Shaping a nanobody against a clostridial DUF4176 protein

The starting design is a nanobody with no dependable predicted position on its target, a DUF4176 domain-containing protein from Clostridia. All structures and outcomes here are computed, and none comes from an assay.

Target: MFTGVLPIGSVVLLKNSTKKLMIIGFAQVSANDPDKVYDYVGCVFPEGFIGPDQTFLFDSHQVEKIFAVGYQDEEQMSFKTRVDEALAEIRRKESETQNEKE

Starting nanobody: EVQLQASGGGLVQAGGSLRLSCAASRSFFSGFGMGWYRQAPGKQRELVASITVKGSTDYPDSVKGRFAISRDNAENTVYLQMNSLKPEDTAVYYCNTIYGRAGAFWGQGTQVTVSS

A model of the two together, with the target as the first chain:
């Protein structure tokens, strides 16, 4: 089990999909649901970024398989720590909001 | 930059049928689950049919038994067969993947109007 976000450049397969994605970013919202922040932004693999309409937003629990883990170094690990902390805070606030709307 | 265009809408009397189609310009769309959505004036967009890469389909109760989604992966095309149409089905219909998307890439959709 991999703890926290995967590095950019990681190649994954989502549940109910046969097309691989490569992680290119984090912590984005969809225009269709501005209250929902997703863990990842991915582009299609191996094509790469070919336009914003071929980029997908997803969360860690939607990942079925990891084909490759992206490059890791001290700089990337420092950034990952900041992303993991930001997402943890976002998830905490989302939990509070969901309880109030019930 | 919209790569998904729905067509086949029109004016139809209640009880009638329409078949919508949606062509994707990029062949890798066959590797993703797809869906049809609709939006009536003043309402939020809602999913009315979905189909997985393996062909498994799902529908909300409001259209189950009347709507049928299908896909042709060789042509990168998704279809929606709409039968027993009701005035409540009047909306702009859109196709897209079933996953989250960066930005709002819905295209113009196709108008379906069901008269009584």
């Amino acid at each position: 089990m991999f703890t926290g976000v995967l590095p950019i450049g990681s190649v994954v397969l989502l549940k109910n999909s046969t097309k691989k994605l490569m992680i290119i970013g984090f912590a984005q919202v969809s225009a269709n649901d501005p209250d929902k922040v997703y863990d990842y932004v991915g582009c299609v693999f191996p094509e790469g970024f070919i336009g914003p309409d071929q980029t997908f937003l997803f969360d860690s629990h939607q990942v079925e398989k990891i084909f490759a883990v992206g490059y890791q170094d001290e700089e990337q690990m420092s950034f990952k720590t900041r992303v993991d902390e930001a997402l943890a805070e976002i998830r905490r606030k989302e939990s509070e909001t969901q309880n109030e709307k019930e | 930059e919209v790569q998904l265009q729905a067509s086949g809408g029109g004016l139809v009397q209640a009880g009638g049928s329409l078949r919508l189609s949606c062509a994707a310009s990029r062949s890798f769309f066959s590797g993703f689950g797809m869906g049809w959505y609709r939006q009536a004036p003043g309402k939020q967009r809602e999913l009315v049919a979905s189909i997985t890469v393996k062909g498994s389909t799902d529908y909300p109760d409001s259209v189950k038994g009347r709507f049928a989604i299908s896909r042709d992966n060789a042509e990168n095309t998704v279809y929606l067969q709409m039968n027993s149409l009701k005035p409540e089905d009047t909306a702009v219909y859109y196709c897209n993947t079933i996953y989250g998307r960066a930005g709002a890439f819905w295209g113009q959709g196709t108008q379906v109007t069901v008269s009584s």

Residues are numbered sequentially along each chain, not by an antibody scheme, and CDR1, CDR2 and CDR3 are the binding loops. Every swap is made in the nanobody. Each mutant is built on and compared with the best design so far, and its swaps are kept only if it improves on that design.

What happens on changing phenylalanine 29 to leucine and tyrosine 99 to glutamine? The mutant is predicted to bind better, and both swaps are kept. A defined pose emerges, with Gln99 in CDR3 resting on target Leu14 and Phe56 and hydrogen bonding to target Gln62 and the Leu57 backbone. Leu29 in CDR1 only grazes Phe56. Glutamine's amide may suit this backbone edge, though neither swap is tested alone.

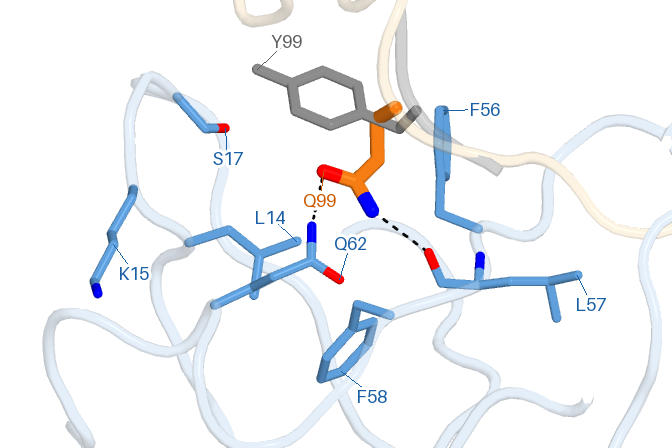
Tyrosine 99 (gray) to glutamine (orange), with target residues including Leu14, Phe56, Leu57 and Gln62 in blue. In every panel, a dashed line is a polar contact in that particular model; the discussion ignores those that don't recur across predictions.

How about phenylalanine 28 to histidine with glycine 100 to phenylalanine? The pair is predicted to destabilize the complex. Phe28 lay against target Lys19, Val44, Gln54 and Phe56, while Gly100 paired its backbone with target Leu57. The pose becomes uncertain, perhaps because histidine is too polar or the added ring crowds that pairing.

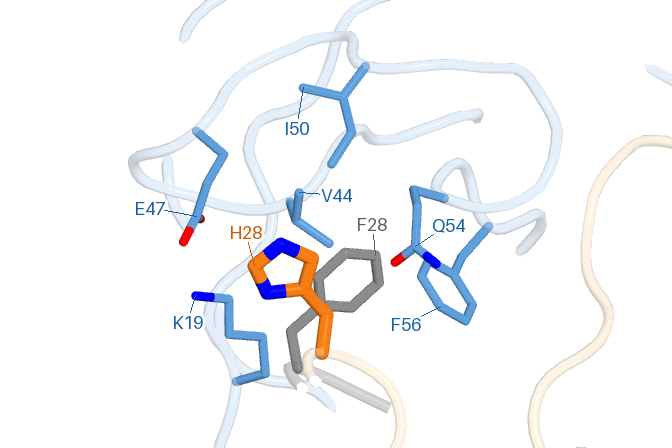
Phenylalanine 28 to histidine, beside target Lys19, Val44 and Phe56.

What does phenylalanine 32 to glutamate do? Predicted binding is far worse. The CDR1 ring leaned on target Lys19 and Phe56, and without it no reliable pose remains. Despite the lysine's positive charge, this spot seems to need nonpolar surface more than an acid.

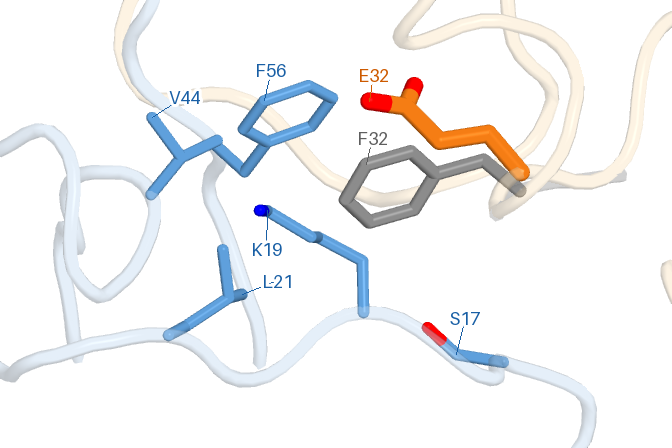
Phenylalanine 32 to glutamate, overlaid on the earlier pose near target Lys19 and Phe56.

What comes of phenylalanine 28 to threonine, valine 53 to glutamate and alanine 102 to tyrosine? This mutant is inferior by the score and cannot be placed with confidence. Besides removing the Phe28 ring, it puts a charge where Val53 in CDR2 met target Ser17 and Thr18. It also adds bulk where Ala102 bonded to the backbone of target Thr55 and touched Leu57. Any of these could be responsible.

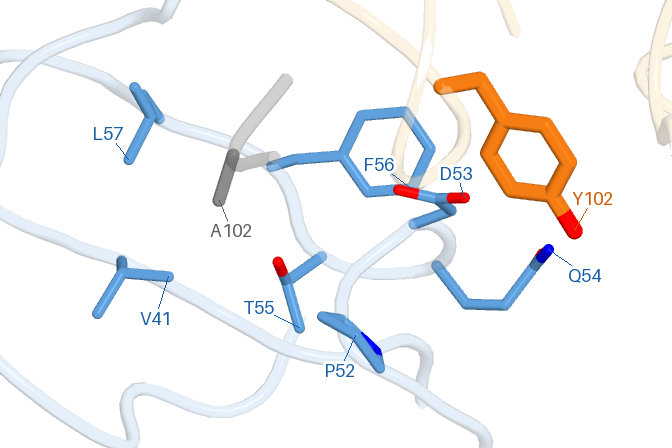
Alanine 102 to tyrosine, overlaid on the earlier pose near target Thr55 and Leu57.

And leucine 29 to lysine with phenylalanine 32 to leucine? The mutant is predicted to bind worse, with no settled pose. Leu29 hardly reached target Phe56, whereas Phe32 sat against both it and Lys19, so the missing ring is a plausible but unproven cause.

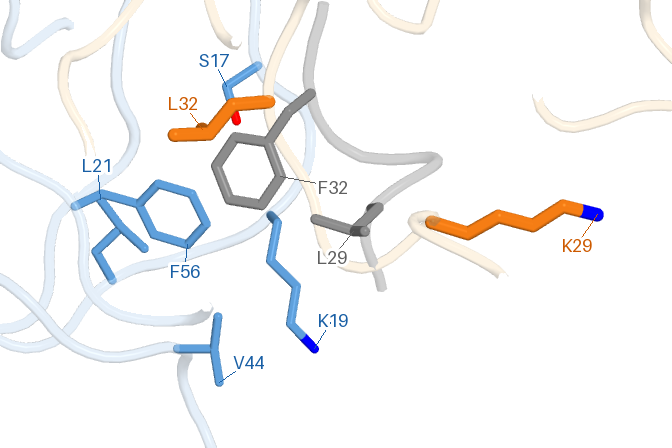
Phenylalanine 32 to leucine and leucine 29 to lysine, near target Lys19 and Phe56.

Does threonine 52 to arginine matter? Predicted binding is about the same, so threonine stays. Thr52 in CDR2 had no lasting contact, while arginine reaches target Asn16. An added contact need not be a gain, possibly because restraining a flexible side chain has a cost.

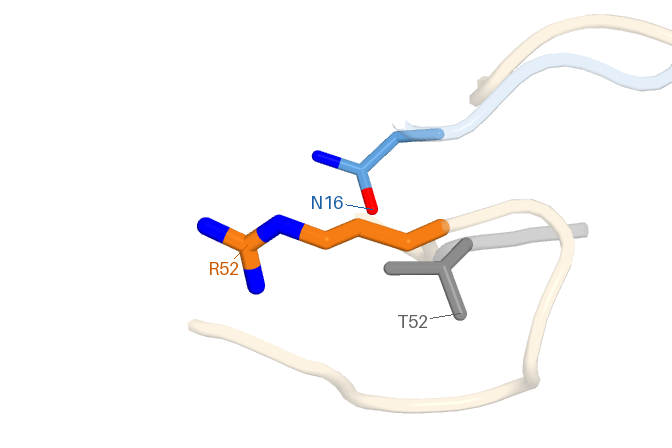
Threonine 52 to arginine, beside target Asn16.

What follows from glutamine 99 to threonine and glycine 103 to valine? They are predicted to destabilize the complex greatly, leaving its arrangement unclear. Threonine is probably too short for glutamine's bonds to target Leu57 and Gln62. Valine may also restrict the loop where Gly103 skimmed target Ala31 and Pro52.

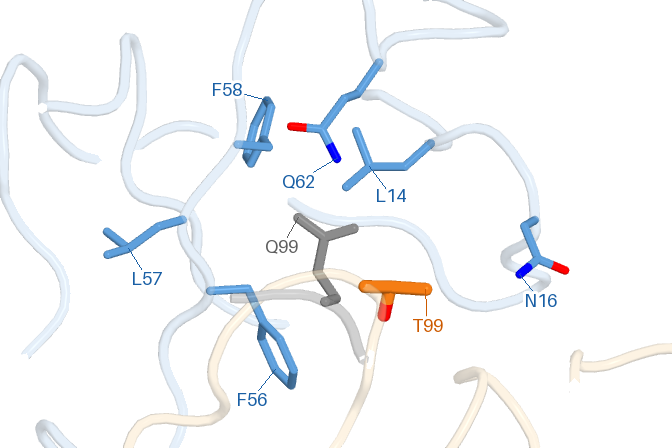
Glutamine 99 to threonine, overlaid on the earlier pose near target Leu57 and Gln62.

How do glycine 31 to leucine, arginine 101 to glutamine and phenylalanine 105 to tryptophan fare? The result is far inferior by the score. The Gly31 backbone bonded to target Ser17 and Thr18, Arg101 bonded to the target's Asp53 backbone and lay on Phe56, and Phe105 met target Asp53. With no trustworthy new pose, the contacts cannot single out a cause.

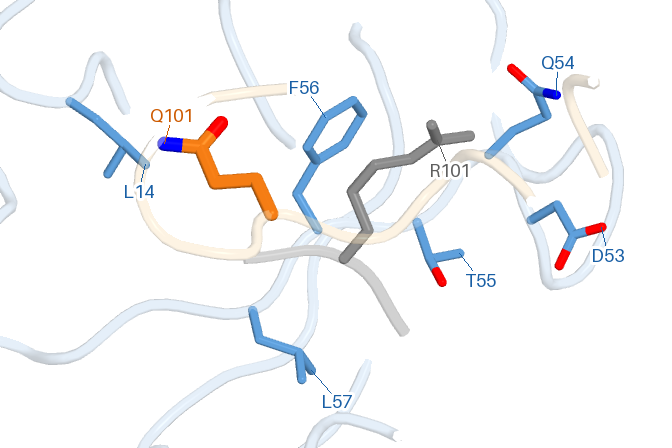
Arginine 101 to glutamine, overlaid on the earlier pose near target Asp53 and Phe56.

What about glycine 31 to serine, isoleucine 98 to leucine and glycine 103 to glutamine? This mutant is predicted to bind far better, and all three swaps carry forward. Ser31 keeps the backbone pairing with target Thr18, trades the Ser17 bond for another to Thr18, and nestles against Thr18 and Lys19. Gln103 rests on target Pro52, and Leu98 brushes target Asn16, where isoleucine had no steady contact.

Elsewhere, the Val53 and Ala104 backbones gain bonds to target Asn16 and Asn32, respectively, while binder Gln3 leaves target Gln54 and Gln99 loses its bond to target Gln62. The benefit may be spread across all three loops.

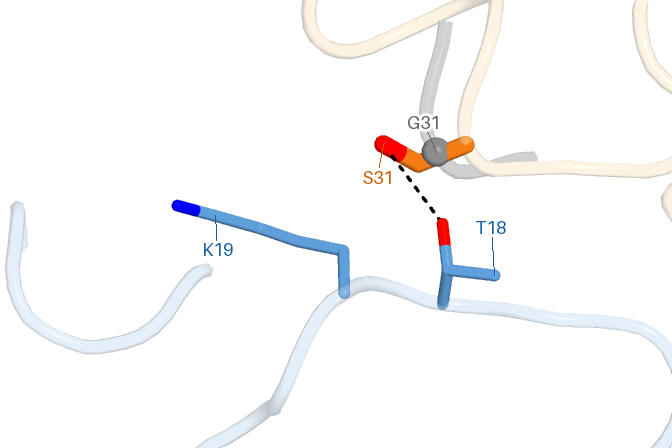
Glycine 31 to serine, beside target Thr18 and Lys19.

What is the effect of alanine 102 to tyrosine with glutamine 103 to glycine? Predicted binding becomes far worse. The pose shifts: Tyr102 engages target Gln54 and Phe56, and Gly103 takes over Ala102's backbone bond to target Thr55. Arg101 now pairs with target Leu57, which Gln99 and Gly100 release. CDR3 appears to slip by one residue along the target, perhaps to accommodate the ring.

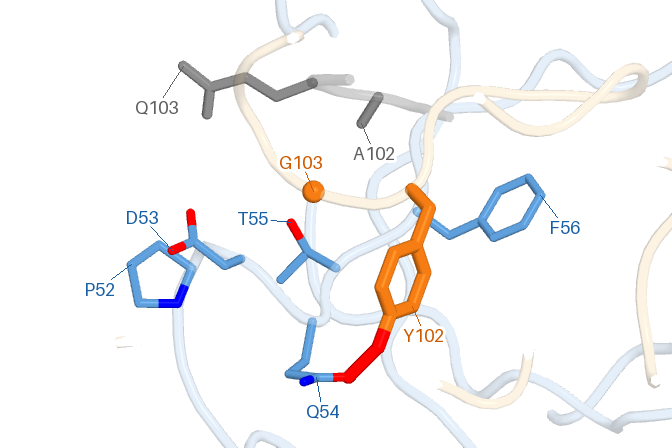
Alanine 102 to tyrosine and glutamine 103 to glycine near target Gln54 and Thr55, with the old binder overlaid on the new pose.

What of leucine 29 to phenylalanine, glutamine 99 to tyrosine and glutamine 103 to glycine? These returns to the starting residues are predicted to destabilize the complex severely, and the pose is unresolved. Leu29 had no consistent contact, so losing Gln99's bond to target Leu57 or Gln103's contact with target Pro52 seems the likelier explanation.

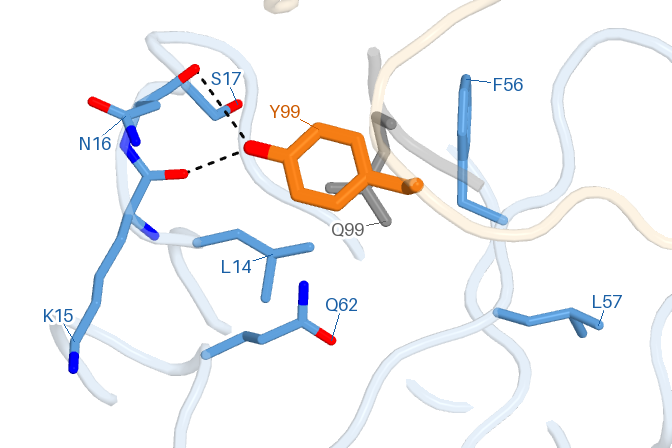
Glutamine 99 to tyrosine, near target Leu14, Phe56 and Leu57.

How does phenylalanine 32 to leucine do alone? It is predicted to bind worse. The ring spanned target Ser17, Lys19 and Phe56, but leucine reaches only Phe56. Hydrogen bonds gained by binder Val2, Ser31 and Gln99 do not compensate, suggesting that the ring's breadth matters as well as its nonpolar character.

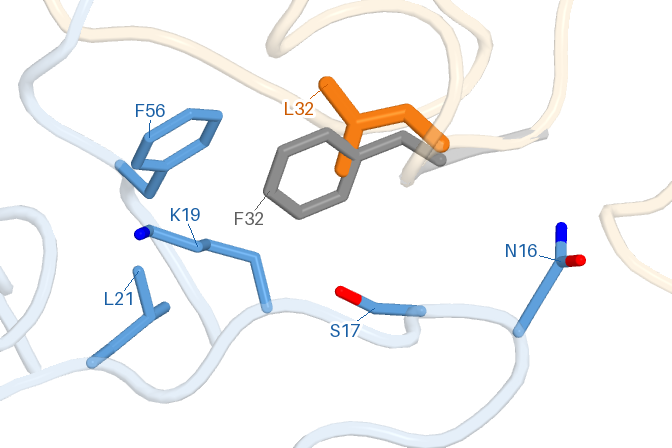
Phenylalanine 32 to leucine, among target Ser17, Lys19 and Phe56.

Where do phenylalanine 28 to methionine, glycine 100 to phenylalanine and phenylalanine 105 to tryptophan lead? The mutant is far inferior by the score and has no clear placement. Phe105 only skirted target Asp53. More suspect are the loss of Phe28's ring from target Val44, Gln54 and Phe56, and the bulk at Gly100's pairing with target Leu57.

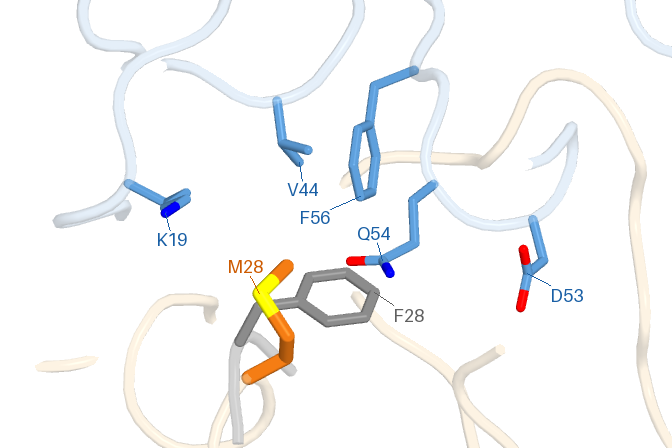
Phenylalanine 28 to methionine, near target Val44, Gln54 and Phe56.

What happens with phenylalanine 32 to tyrosine, leucine 98 to phenylalanine and arginine 101 to phenylalanine? Binding is predicted to be far worse, and the pose is doubtful. Tyrosine adds a hydroxyl near target Lys19 and Phe56, and position 98 grows beside target Asn16. Phenylalanine also cannot replace arginine's side-chain bond to the target's Asp53 backbone. Each may contribute.

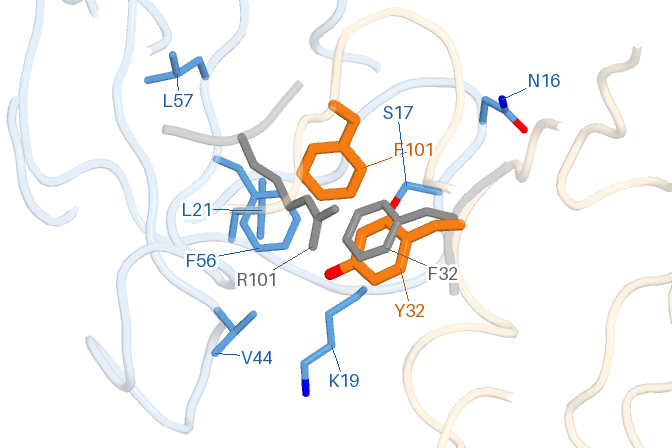
Arginine 101 to phenylalanine and phenylalanine 32 to tyrosine, overlaid on the earlier pose near target Lys19 and Phe56.

What does glutamine 99 to valine do by itself? It is predicted to destabilize the complex greatly. Valine still meets target Phe56 and adds Leu14, but cannot hydrogen bond to the Leu57 backbone. Ala102 also loses its pairing with target Ala31, although Val2 and Ser31 gain bonds. Nonpolar contact apparently cannot stand in for this amide.

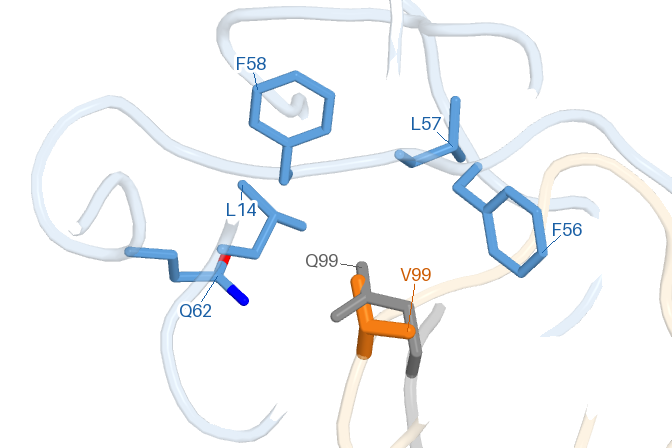
Glutamine 99 to valine, beside target Leu14, Phe56 and Leu57.

And phenylalanine 28 to leucine, glycine 33 to leucine and alanine 104 to leucine? The mutant is predicted to bind far worse, without a convincing pose. The ring against target Val44 and Phe56 is gone, and larger side chains might disturb the backbone bonds from Gly33 to target Asn16 and from Ala104 to target Asn32.

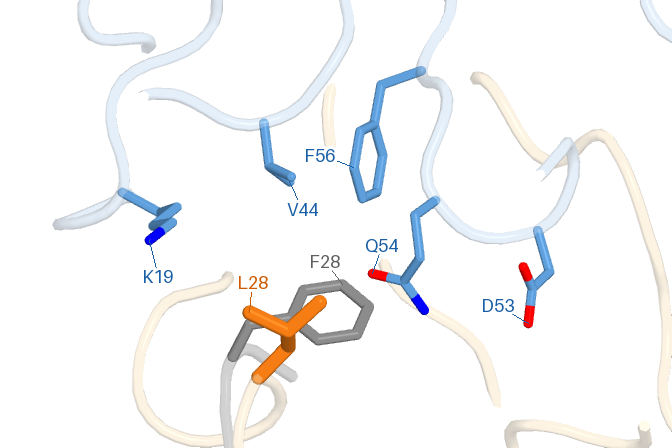
Phenylalanine 28 to leucine, near target Val44, Gln54 and Phe56.

How about glycine 33 to asparagine, valine 53 to isoleucine and alanine 104 to serine? The mutant is roughly level by the score and is not kept. Ile53 still covers target Asn16, Ser17 and Thr18, and Ser104 retains the bond to target Asn32. Positions 33 and 53 lose their backbone bonds to Asn16, and Ser31 and Thr52 lose some packing. The contacts do not explain why this costs so little.

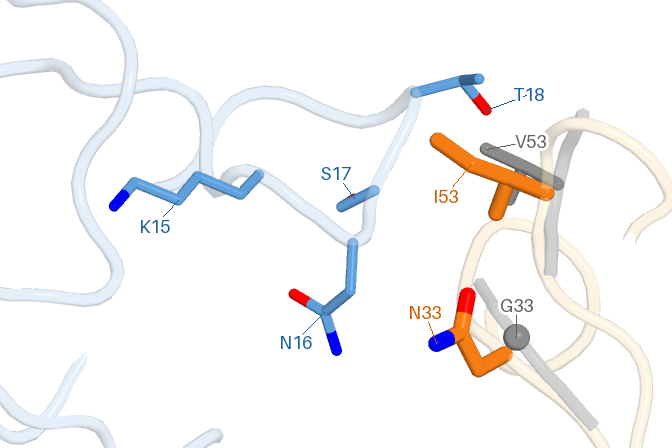
Valine 53 to isoleucine and glycine 33 to asparagine, beside target Asn16, Ser17 and Thr18.

What comes of alanine 104 to isoleucine? The swap is predicted to stabilize the complex and is kept. The backbone bond to target Asn32 persists, and the larger side chain now lies against that residue too. The gain probably comes from adding contact surface while preserving the bond.

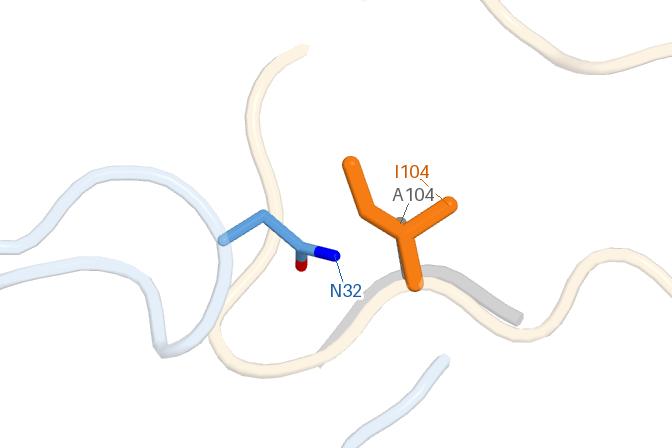
Alanine 104 to isoleucine, beside target Asn32.

How do phenylalanine 28 to valine, glycine 33 to alanine and isoleucine 104 to leucine fare? Predicted binding is far worse, with no firm pose. Valine is probably too small to span target Lys19, Val44, Glu47 and Ile50 as Phe28 did, though the swaps beside target Asn16 and Asn32 may share the blame.

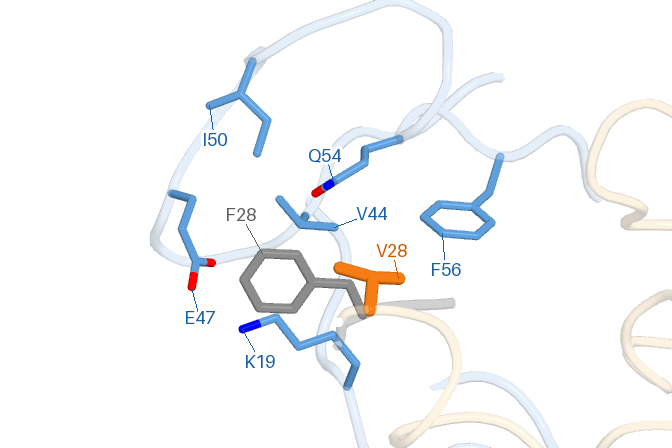
Phenylalanine 28 to valine, among target Lys19, Val44, Glu47 and Ile50.

The best design overall carries Leu29, Ser31, Leu98, Gln99, Gln103 and Ile104. It is predicted to bind far better than the start, with moderate confidence in the modelled interface.

Final nanobody: EVQLQASGGGLVQAGGSLRLSCAASRSFLSSFGMGWYRQAPGKQRELVASITVKGSTDYPDSVKGRFAISRDNAENTVYLQMNSLKPEDTAVYYCNTLQGRAQIFWGQGTQVTVSS

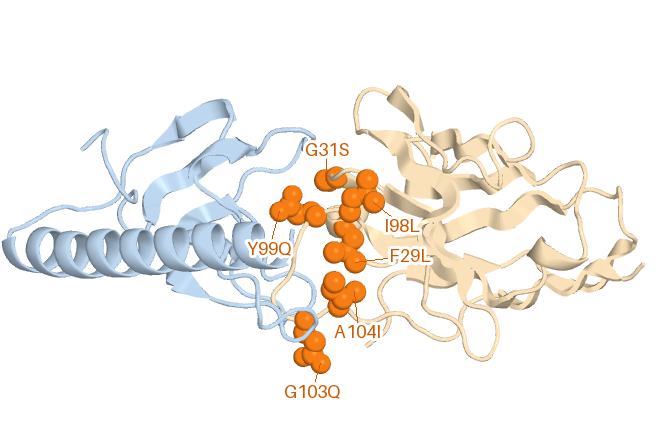
The final complex, with the target pale blue, the binder pale orange and side chains that differ from the start as orange spheres.

The predictions favor a CDR3 that hydrogen bonds along the target's backbone. Gln99 and Gly100 hold target Leu57, Arg101 holds target Asp53, Ala102 bridges target Ala31 and Thr55, and Gln103 pairs with target Pro52. In CDR1, Phe28 and Phe32 cover the patch around target Lys19, Val44 and Phe56, while binder Ser31, Gly33 and Val53 line the target loop from Asn16 to Thr18.

Single swaps give the firmest guidance, favoring glutamine's amide at binder position 99, a phenylalanine ring at 32 and isoleucine over alanine at 104. They argue against valine at 99 and against an acid or a smaller nonpolar side chain at 32. Combined swaps suggest, less surely, keeping the ring at 28 and avoiding bulky aromatics at 100 and 102, where the two backbones meet.